# Designing a minibinder against a DUF5666 domain-containing protein

An arginine on a target loop, set just ahead of a threonine and a lysine, marks one side of this binding site. The target is a DUF5666 domain-containing protein from Verrucomicrobiales, and the 94-residue minibinder meets it mainly through its third helix. All structures and binding outcomes here come from computer prediction, not measurement.

Target sequence: MKTTITLSAILAALAFSACKESATTATSEQAIAPDPVLERFFTDEPIADARQITAVRATVKPGDGITLTGLVMGRTKVFVDGRASFVLGDRTTLTPCSDMGEDDHCPTPWDACCDSKEDLLNGIASIQIVGEDGRVLSGNIKGTKGLKELSKVTVTGTVAEQSTADSLIVNATKIHVGEP

Starting binder: QSVNMRVEKDGKDPYMPLYVNEDGSAGFDMSKYTNVEEKKFTKEEYEKMSDEDIVKEMKKLAEEAGYTVDDADLDFFEQQLENRGLSPLSYEKR

Each step alters the parent sequence, meaning the best design so far, and is compared with it.

## The end of helix 3

Step 1. Binder Arg84 rests against the target's Ser167 and hydrogen-bonds to it. What comes of changing arginine 84 to threonine?

Result: The modelled interaction gets much stronger, and this becomes the parent sequence. Thr84 only grazes the target's Lys117, Leu121, Ile124 and Asp166, but binder Ser2 and Asn4 gain hydrogen bonds to target Thr164, Asp166 and Gln162. A compact side chain probably lets strand 1 settle against that loop.

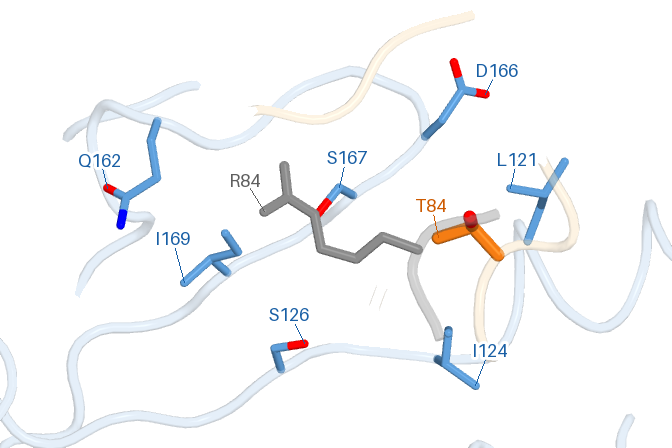
Arginine 84 to threonine near target Leu121, Ile124, Asp166 and Ser167, with the old side chain gray, the new one orange and target residues blue. Only one of the repeated predictions is pictured each time, with dashes for its possible hydrogen bonds; the discussion ignores those that don't recur across predictions.

Step 2. Binder Asn83 bonds to the backbone of target Arg75 and Lys77 and touches Val87 and Ile124, while Thr84 makes only light contact. How does asparagine 83 to tyrosine fare alongside threonine 84 to tyrosine?

Result: The pair is predicted to destabilize the complex greatly and is dropped. No reliable binding arrangement emerges. Adjacent rings may be too bulky, though neither can be blamed individually.

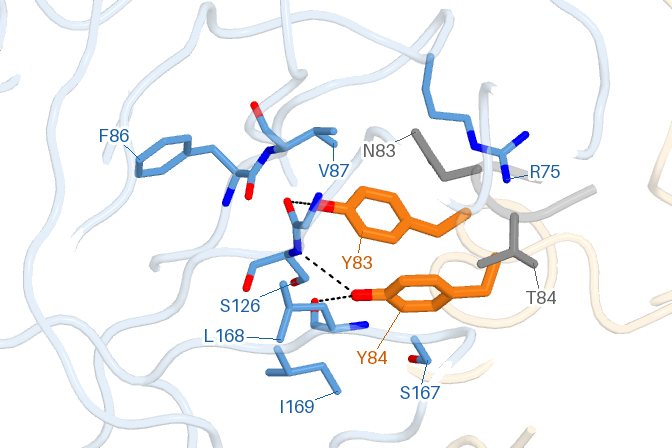
Asparagine 83 to tyrosine and threonine 84 to tyrosine, with target Arg75, Val87, Ser126 and Ser167.

Step 3. Binder Gln80 hydrogen-bonds to target Ser167. What does glutamine 80 to serine do?

Result: The modelled interaction weakens, so glutamine stays. Ser80 holds no lasting contact, presumably being too short to reach. Binder Ser2 also loses target Thr164, and binder Phe76 loses target Ile169.

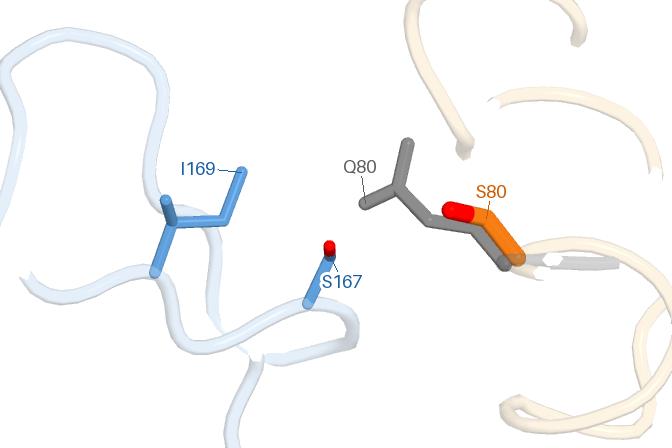
Glutamine 80 to serine beside target Ser167 and Ile169.

## Around the target's Arg135 and Gln162

Step 4. Binder Asp13, in a loop, forms a salt bridge with target Arg135. What follows from aspartate 13 to serine?

Result: This is predicted to destabilize the complex and is not kept. Ser13 hydrogen-bonds to Arg135, but a neutral hydroxyl is probably a poorer partner than a carboxylate. Binder Asp73 switches its salt bridge from target Arg83 to Arg135.

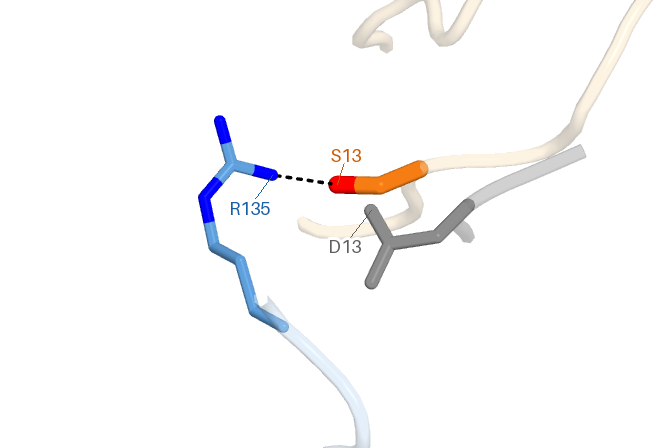
Aspartate 13 to serine next to target Arg135.

Step 5. Binder Tyr15, on strand 2, lies against target Gln162, and Glu78, on helix 3, brushes target Lys77. What about tyrosine 15 to tryptophan with glutamate 78 to tryptophan?

Result: The modelled interaction becomes far weaker, and both are discarded. Trp15 still touches Gln162, while Trp78 finds no stable partner. Binder Phe76 and Asp73 lose target Arg83, and Phe76 also loses Val80, suggesting that the added bulk unsettles the helix.

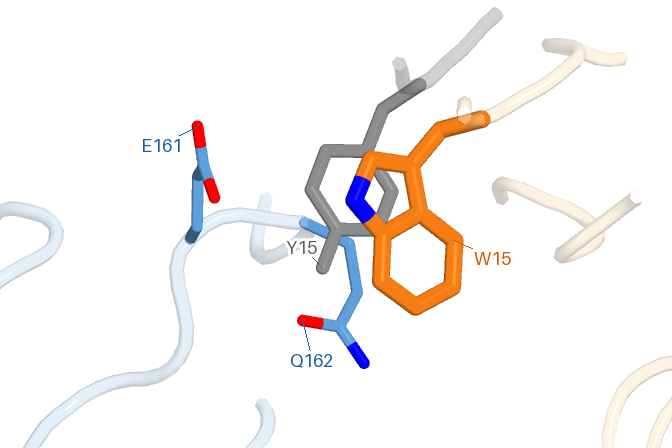
Tyrosine 15 to tryptophan beside target Glu161 and Gln162.

Step 6. Binder Arg6, on strand 1, touches target Arg135 despite their shared positive charge. How does arginine 6 to glutamine compare?

Result: A less stable complex is predicted, so Arg6 remains. Gln6 bonds to target Gln128 instead, and binder Phe76 loses target Val80 and Ser126. Arginines can stack, and that contact may outweigh the repulsion.

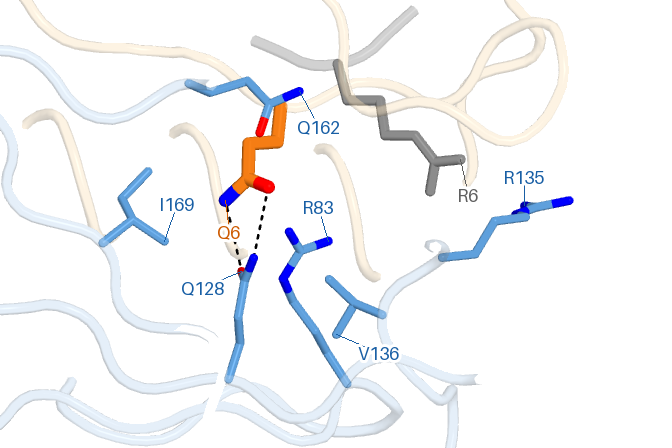
Arginine 6 to glutamine among target Gln128, Arg135 and Gln162.

Step 7. Binder Val3, on strand 1, skims target Ser167, and Tyr15 leans on target Gln162. What happens with valine 3 to glycine plus tyrosine 15 to phenylalanine?

Result: The modelled interaction gets weaker, and the parent sequence stands. Neither new residue keeps a contact, and the binder's first residues release target Thr164 and Asp166. Glycine may loosen the strand, or the tyrosine hydroxyl may be missed.

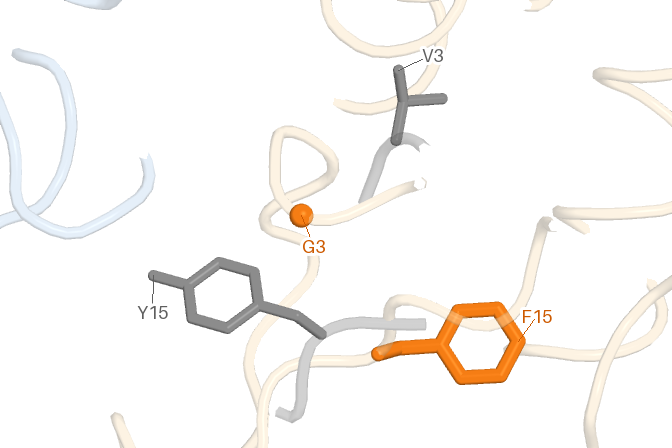
Tyrosine 15 to phenylalanine and valine 3 to glycine, with the old binder laid onto the new pose and no target residue near enough to draw.

Step 8. Binder Asp13 pairs with target Arg135, and Thr84 sits lightly by target Leu121 and Ile124. What is the effect of aspartate 13 to glutamate with threonine 84 to lysine?

Result: Together they are predicted to destabilize the complex and are set aside. Glu13 keeps the salt bridge and Lys84 touches Leu121, but the strand 1 bonds gained in step 1 vanish. This fits a preference for a small residue at 84, although Glu13 may contribute.

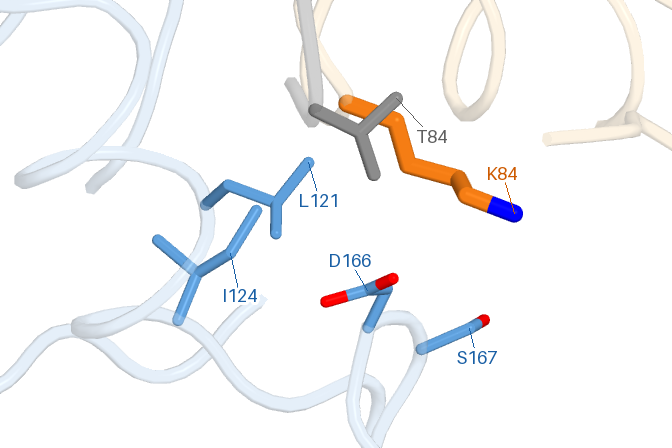
Threonine 84 to lysine near target Leu121, Ile124, Asp166 and Ser167.

## Helix 3 along the target's loops

Step 9. Binder Glu82 touches target Arg75 and bonds to Thr76 and the Lys77 backbone, while binder Arg6 rests on target Arg135. How does arginine 6 to glutamine behave with glutamate 82 to aspartate?

Result: The modelled interaction is much weaker, and the pair is rejected. Asp82 keeps the hydrogen bonds, but Gln6 has no steady partner, the binder shifts, and strand 1 loses target Thr164 and Asp166. The drop exceeds that of Gln6 alone, for reasons the contacts at 82 leave unclear.

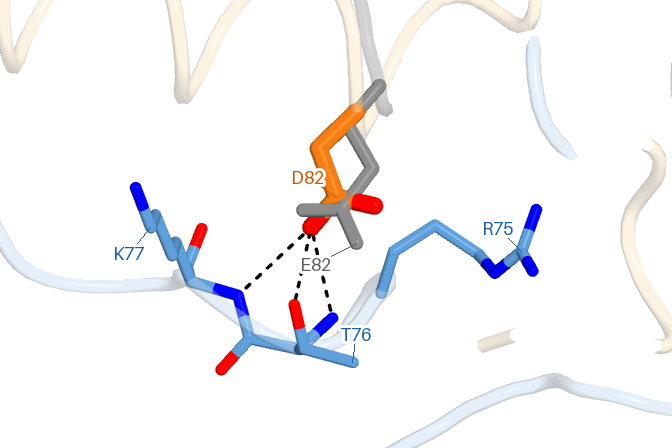
Glutamate 82 to aspartate beside target Arg75, Thr76 and Lys77.

Step 10. Binder Glu82 hydrogen-bonds to target Thr76 and the neighbouring backbone. What does glutamate 82 to leucine bring?

Result: Marked destabilization is predicted, so leucine is not adopted. It still touches target Arg75 but cannot make side-chain hydrogen bonds, which this loop appears to need.

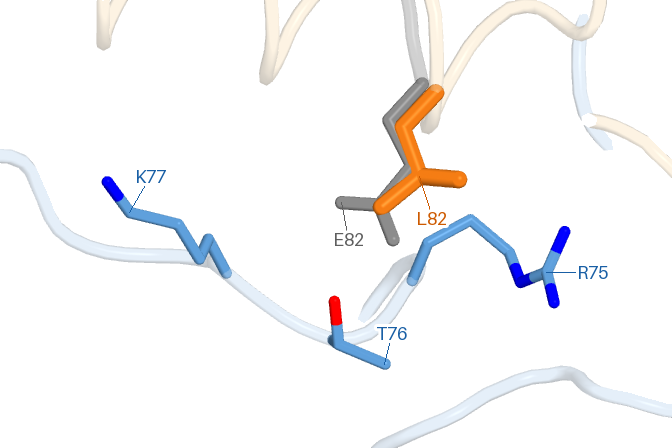
Glutamate 82 to leucine beside target Arg75, Thr76 and Lys77.

Step 11. Binder Phe76 nestles among target Val80, Arg83, Ser126 and Ile169. Where does phenylalanine 76 to tyrosine lead?

Result: The modelled interaction weakens sharply, and Phe76 stays. Tyr76 keeps Val80, touches Ser85 and bonds to Gln128, but leaves its other former partners. Strand 1 loses hydrogen bonds too. The hydroxyl probably moves the ring out of its seat, a cost that new salt bridges elsewhere do not repay.

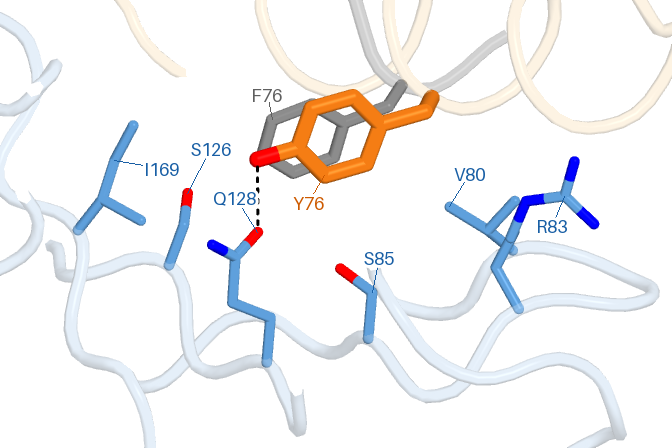
Phenylalanine 76 to tyrosine among target Val80, Arg83, Ser85, Ser126, Gln128 and Ile169.

Step 12. Binder Asp73 makes a salt bridge with target Arg83. What changes with aspartate 73 to glutamate?

Result: The substitution is predicted to stabilize the complex and joins the parent sequence. The bridge persists and binder Arg6 bonds to the backbone of target Gly134, though binder Glu82 and Asn83 lose their bonds to target Lys77. Glutamate's extra reach and greater helix propensity may both help.

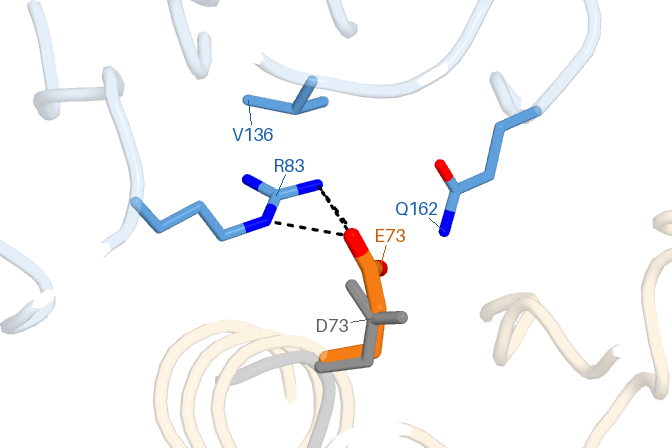
Aspartate 73 to glutamate near target Arg83, Val136 and Gln162.

## Strand 1 and its partners

Step 13. The backbone of binder Ser2 bonds to target Thr164 and Asp166. How does serine 2 to asparagine fare?

Result: The modelled interaction is essentially unchanged, and Ser2 is retained. Asn2 makes the same bonds and also touches Thr164. Because the backbone does the bonding, the side chain probably matters little.

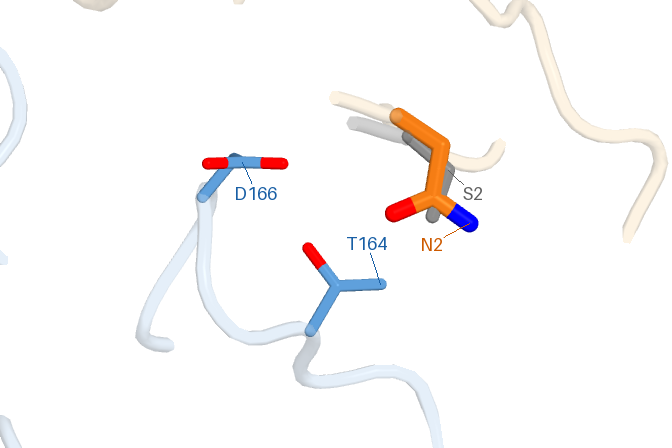
Serine 2 to asparagine by target Thr164 and Asp166.

Step 14. Binder Arg6 now touches target Arg135 and bonds to the Gly134 backbone. What results from arginine 6 to glutamate?

Result: The complex is predicted to be far less stable, so Arg6 stays. Instead of pairing with Arg135, Glu6 lies against target Gln162. The binder shifts, and its Asp13 loses the bridge to Arg135. As with glutamine, arginine's reach and stacking seem to be missed.

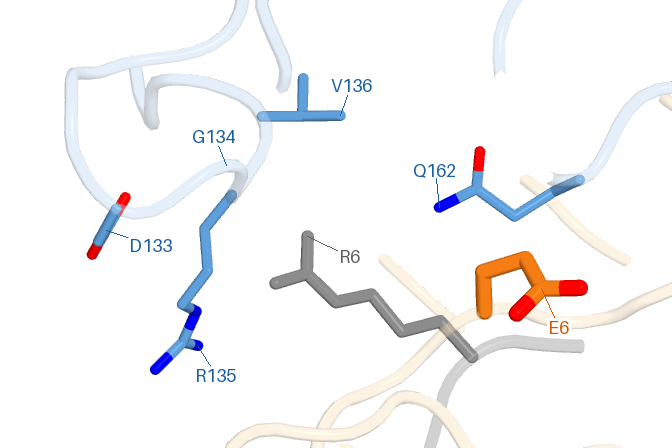
Arginine 6 to glutamate near target Asp133, Gly134, Arg135 and Gln162.

Step 15. Binder Val3 grazes target Thr164 and Ser167, while Glu82 touches target Arg75 and bonds to Thr76. What comes of valine 3 to leucine with glutamate 82 to aspartate?

Result: The modelled interaction gets stronger, and both are carried forward. Each keeps its predecessor's contacts; binder Glu73 gains a bond to target Gln162, and Arg6 loses its bond to Gly134. Neither substitution can be credited alone, but comparison with step 9 suggests that the effect of Asp82 depends on the surrounding sequence.

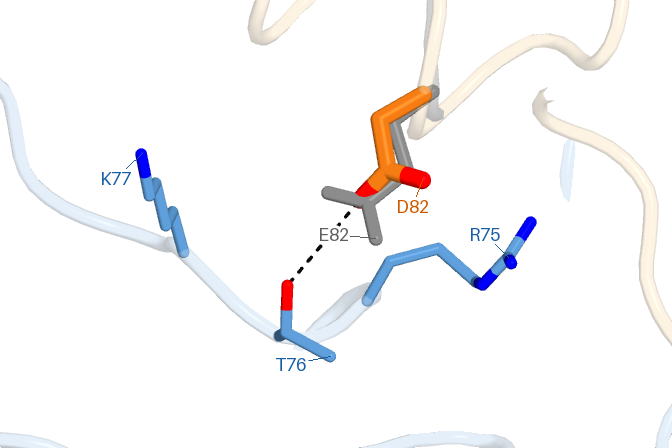
Glutamate 82 to aspartate with target Arg75, Thr76 and Lys77.

Step 16. Binder Asn4 bonds to target Gln162 through both backbone and side chain. What does asparagine 4 to histidine do?

Result: Histidine is predicted to destabilize the complex and is dropped. It only skims target Gln162 and Thr164, and nearby contacts from binder Glu8, Tyr15 and Glu73 disappear. The ring probably cannot match the amide's bonding geometry.

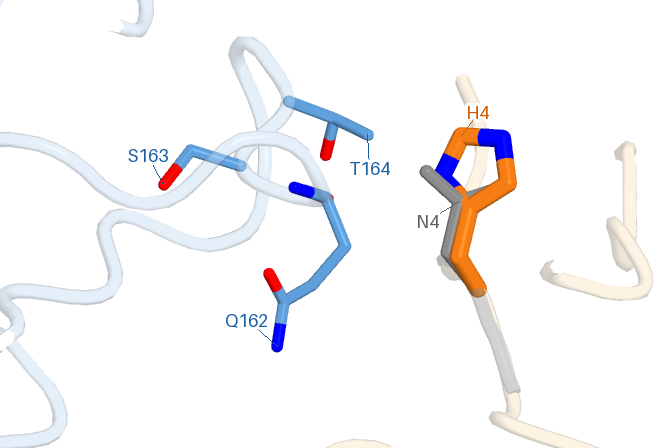
Asparagine 4 to histidine beside target Gln162, Ser163 and Thr164.

## The loop after helix 3

Step 17. Binder Leu86 has no lasting target contact. What happens with leucine 86 to methionine?

Result: The modelled interaction holds about level, and Leu86 remains. Met86 also stays clear of the target, which likely explains the indifference.

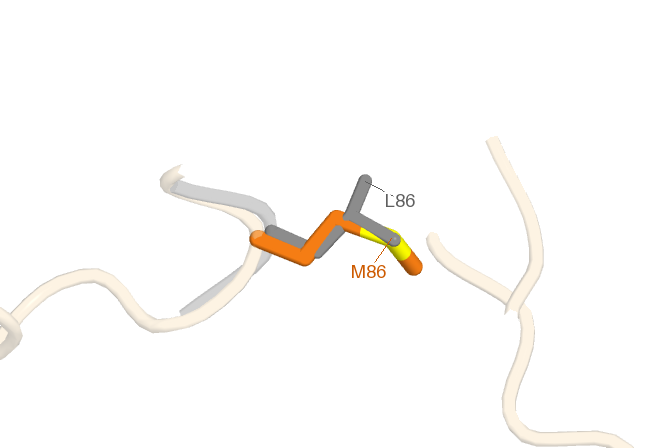
Leucine 86 to methionine, with no target residue close enough to show.

Step 18. At the same unengaged binder position, how does leucine 86 to lysine compare?

Result: Predicted stability hardly moves, and the parent sequence is kept. Lys86 forms a salt bridge with target Asp166, while binder Glu73 loses its bond to target Gln162. These may cancel, or a bridge at the rim may be worth little.

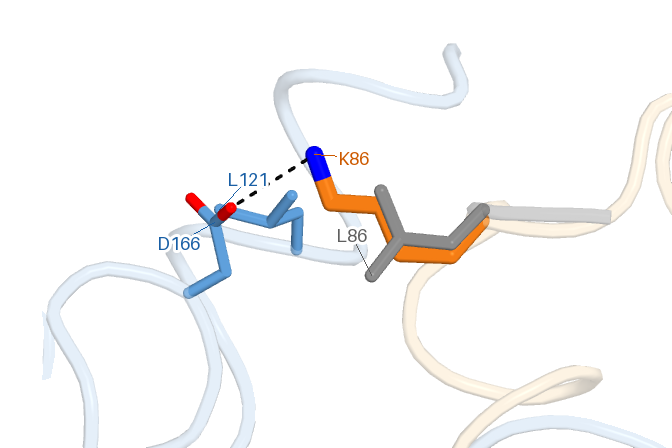
Leucine 86 to lysine near target Leu121 and Asp166.

## What the target wants from a binder

The best design comes from step 15 and carries Leu3, Glu73, Asp82 and Thr84. Its modelled interaction is far stronger than the starting binder's, and its interface is predicted with confidence.

Final binder: QSLNMRVEKDGKDPYMPLYVNEDGSAGFDMSKYTNVEEKKFTKEEYEKMSDEDIVKEMKKLAEEAGYTVDDAELDFFEQQLDNTGLSPLSYEKR

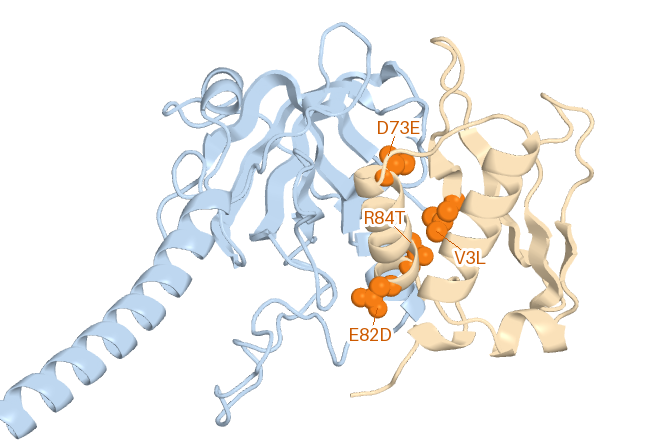
The whole final complex, with the target pale blue, the binder pale orange and side chains that differ from the start as orange spheres.

On helix 3, the predictions favor phenylalanine at 76 against target Val80 and Ile169, glutamate at 73 for target Arg83, and glutamine at 80 to reach target Ser167. Position 82 suits an acidic side chain that bonds to target Thr76, and 84 suits a compact one. Binder Gln79 and Asn83 bond to the backbone of the target's Arg75 loop, though neither is varied alone.

On strand 1, the predictions favor backbone bonds from position 2 to target Thr164 and Asp166, and asparagine at 4 for target Gln162. Near target Arg135, they prefer arginine at 6 together with aspartate at 13. Binder position 86 appears tolerant.

They disfavor a hydroxyl on the ring at 76, leucine at 82, long basic residues at 84, paired tyrosines at 83 and 84, and replacing Arg6 merely to relieve like charges. A new contact does not appear to pay when it costs the binder its seating on the helix or the strand.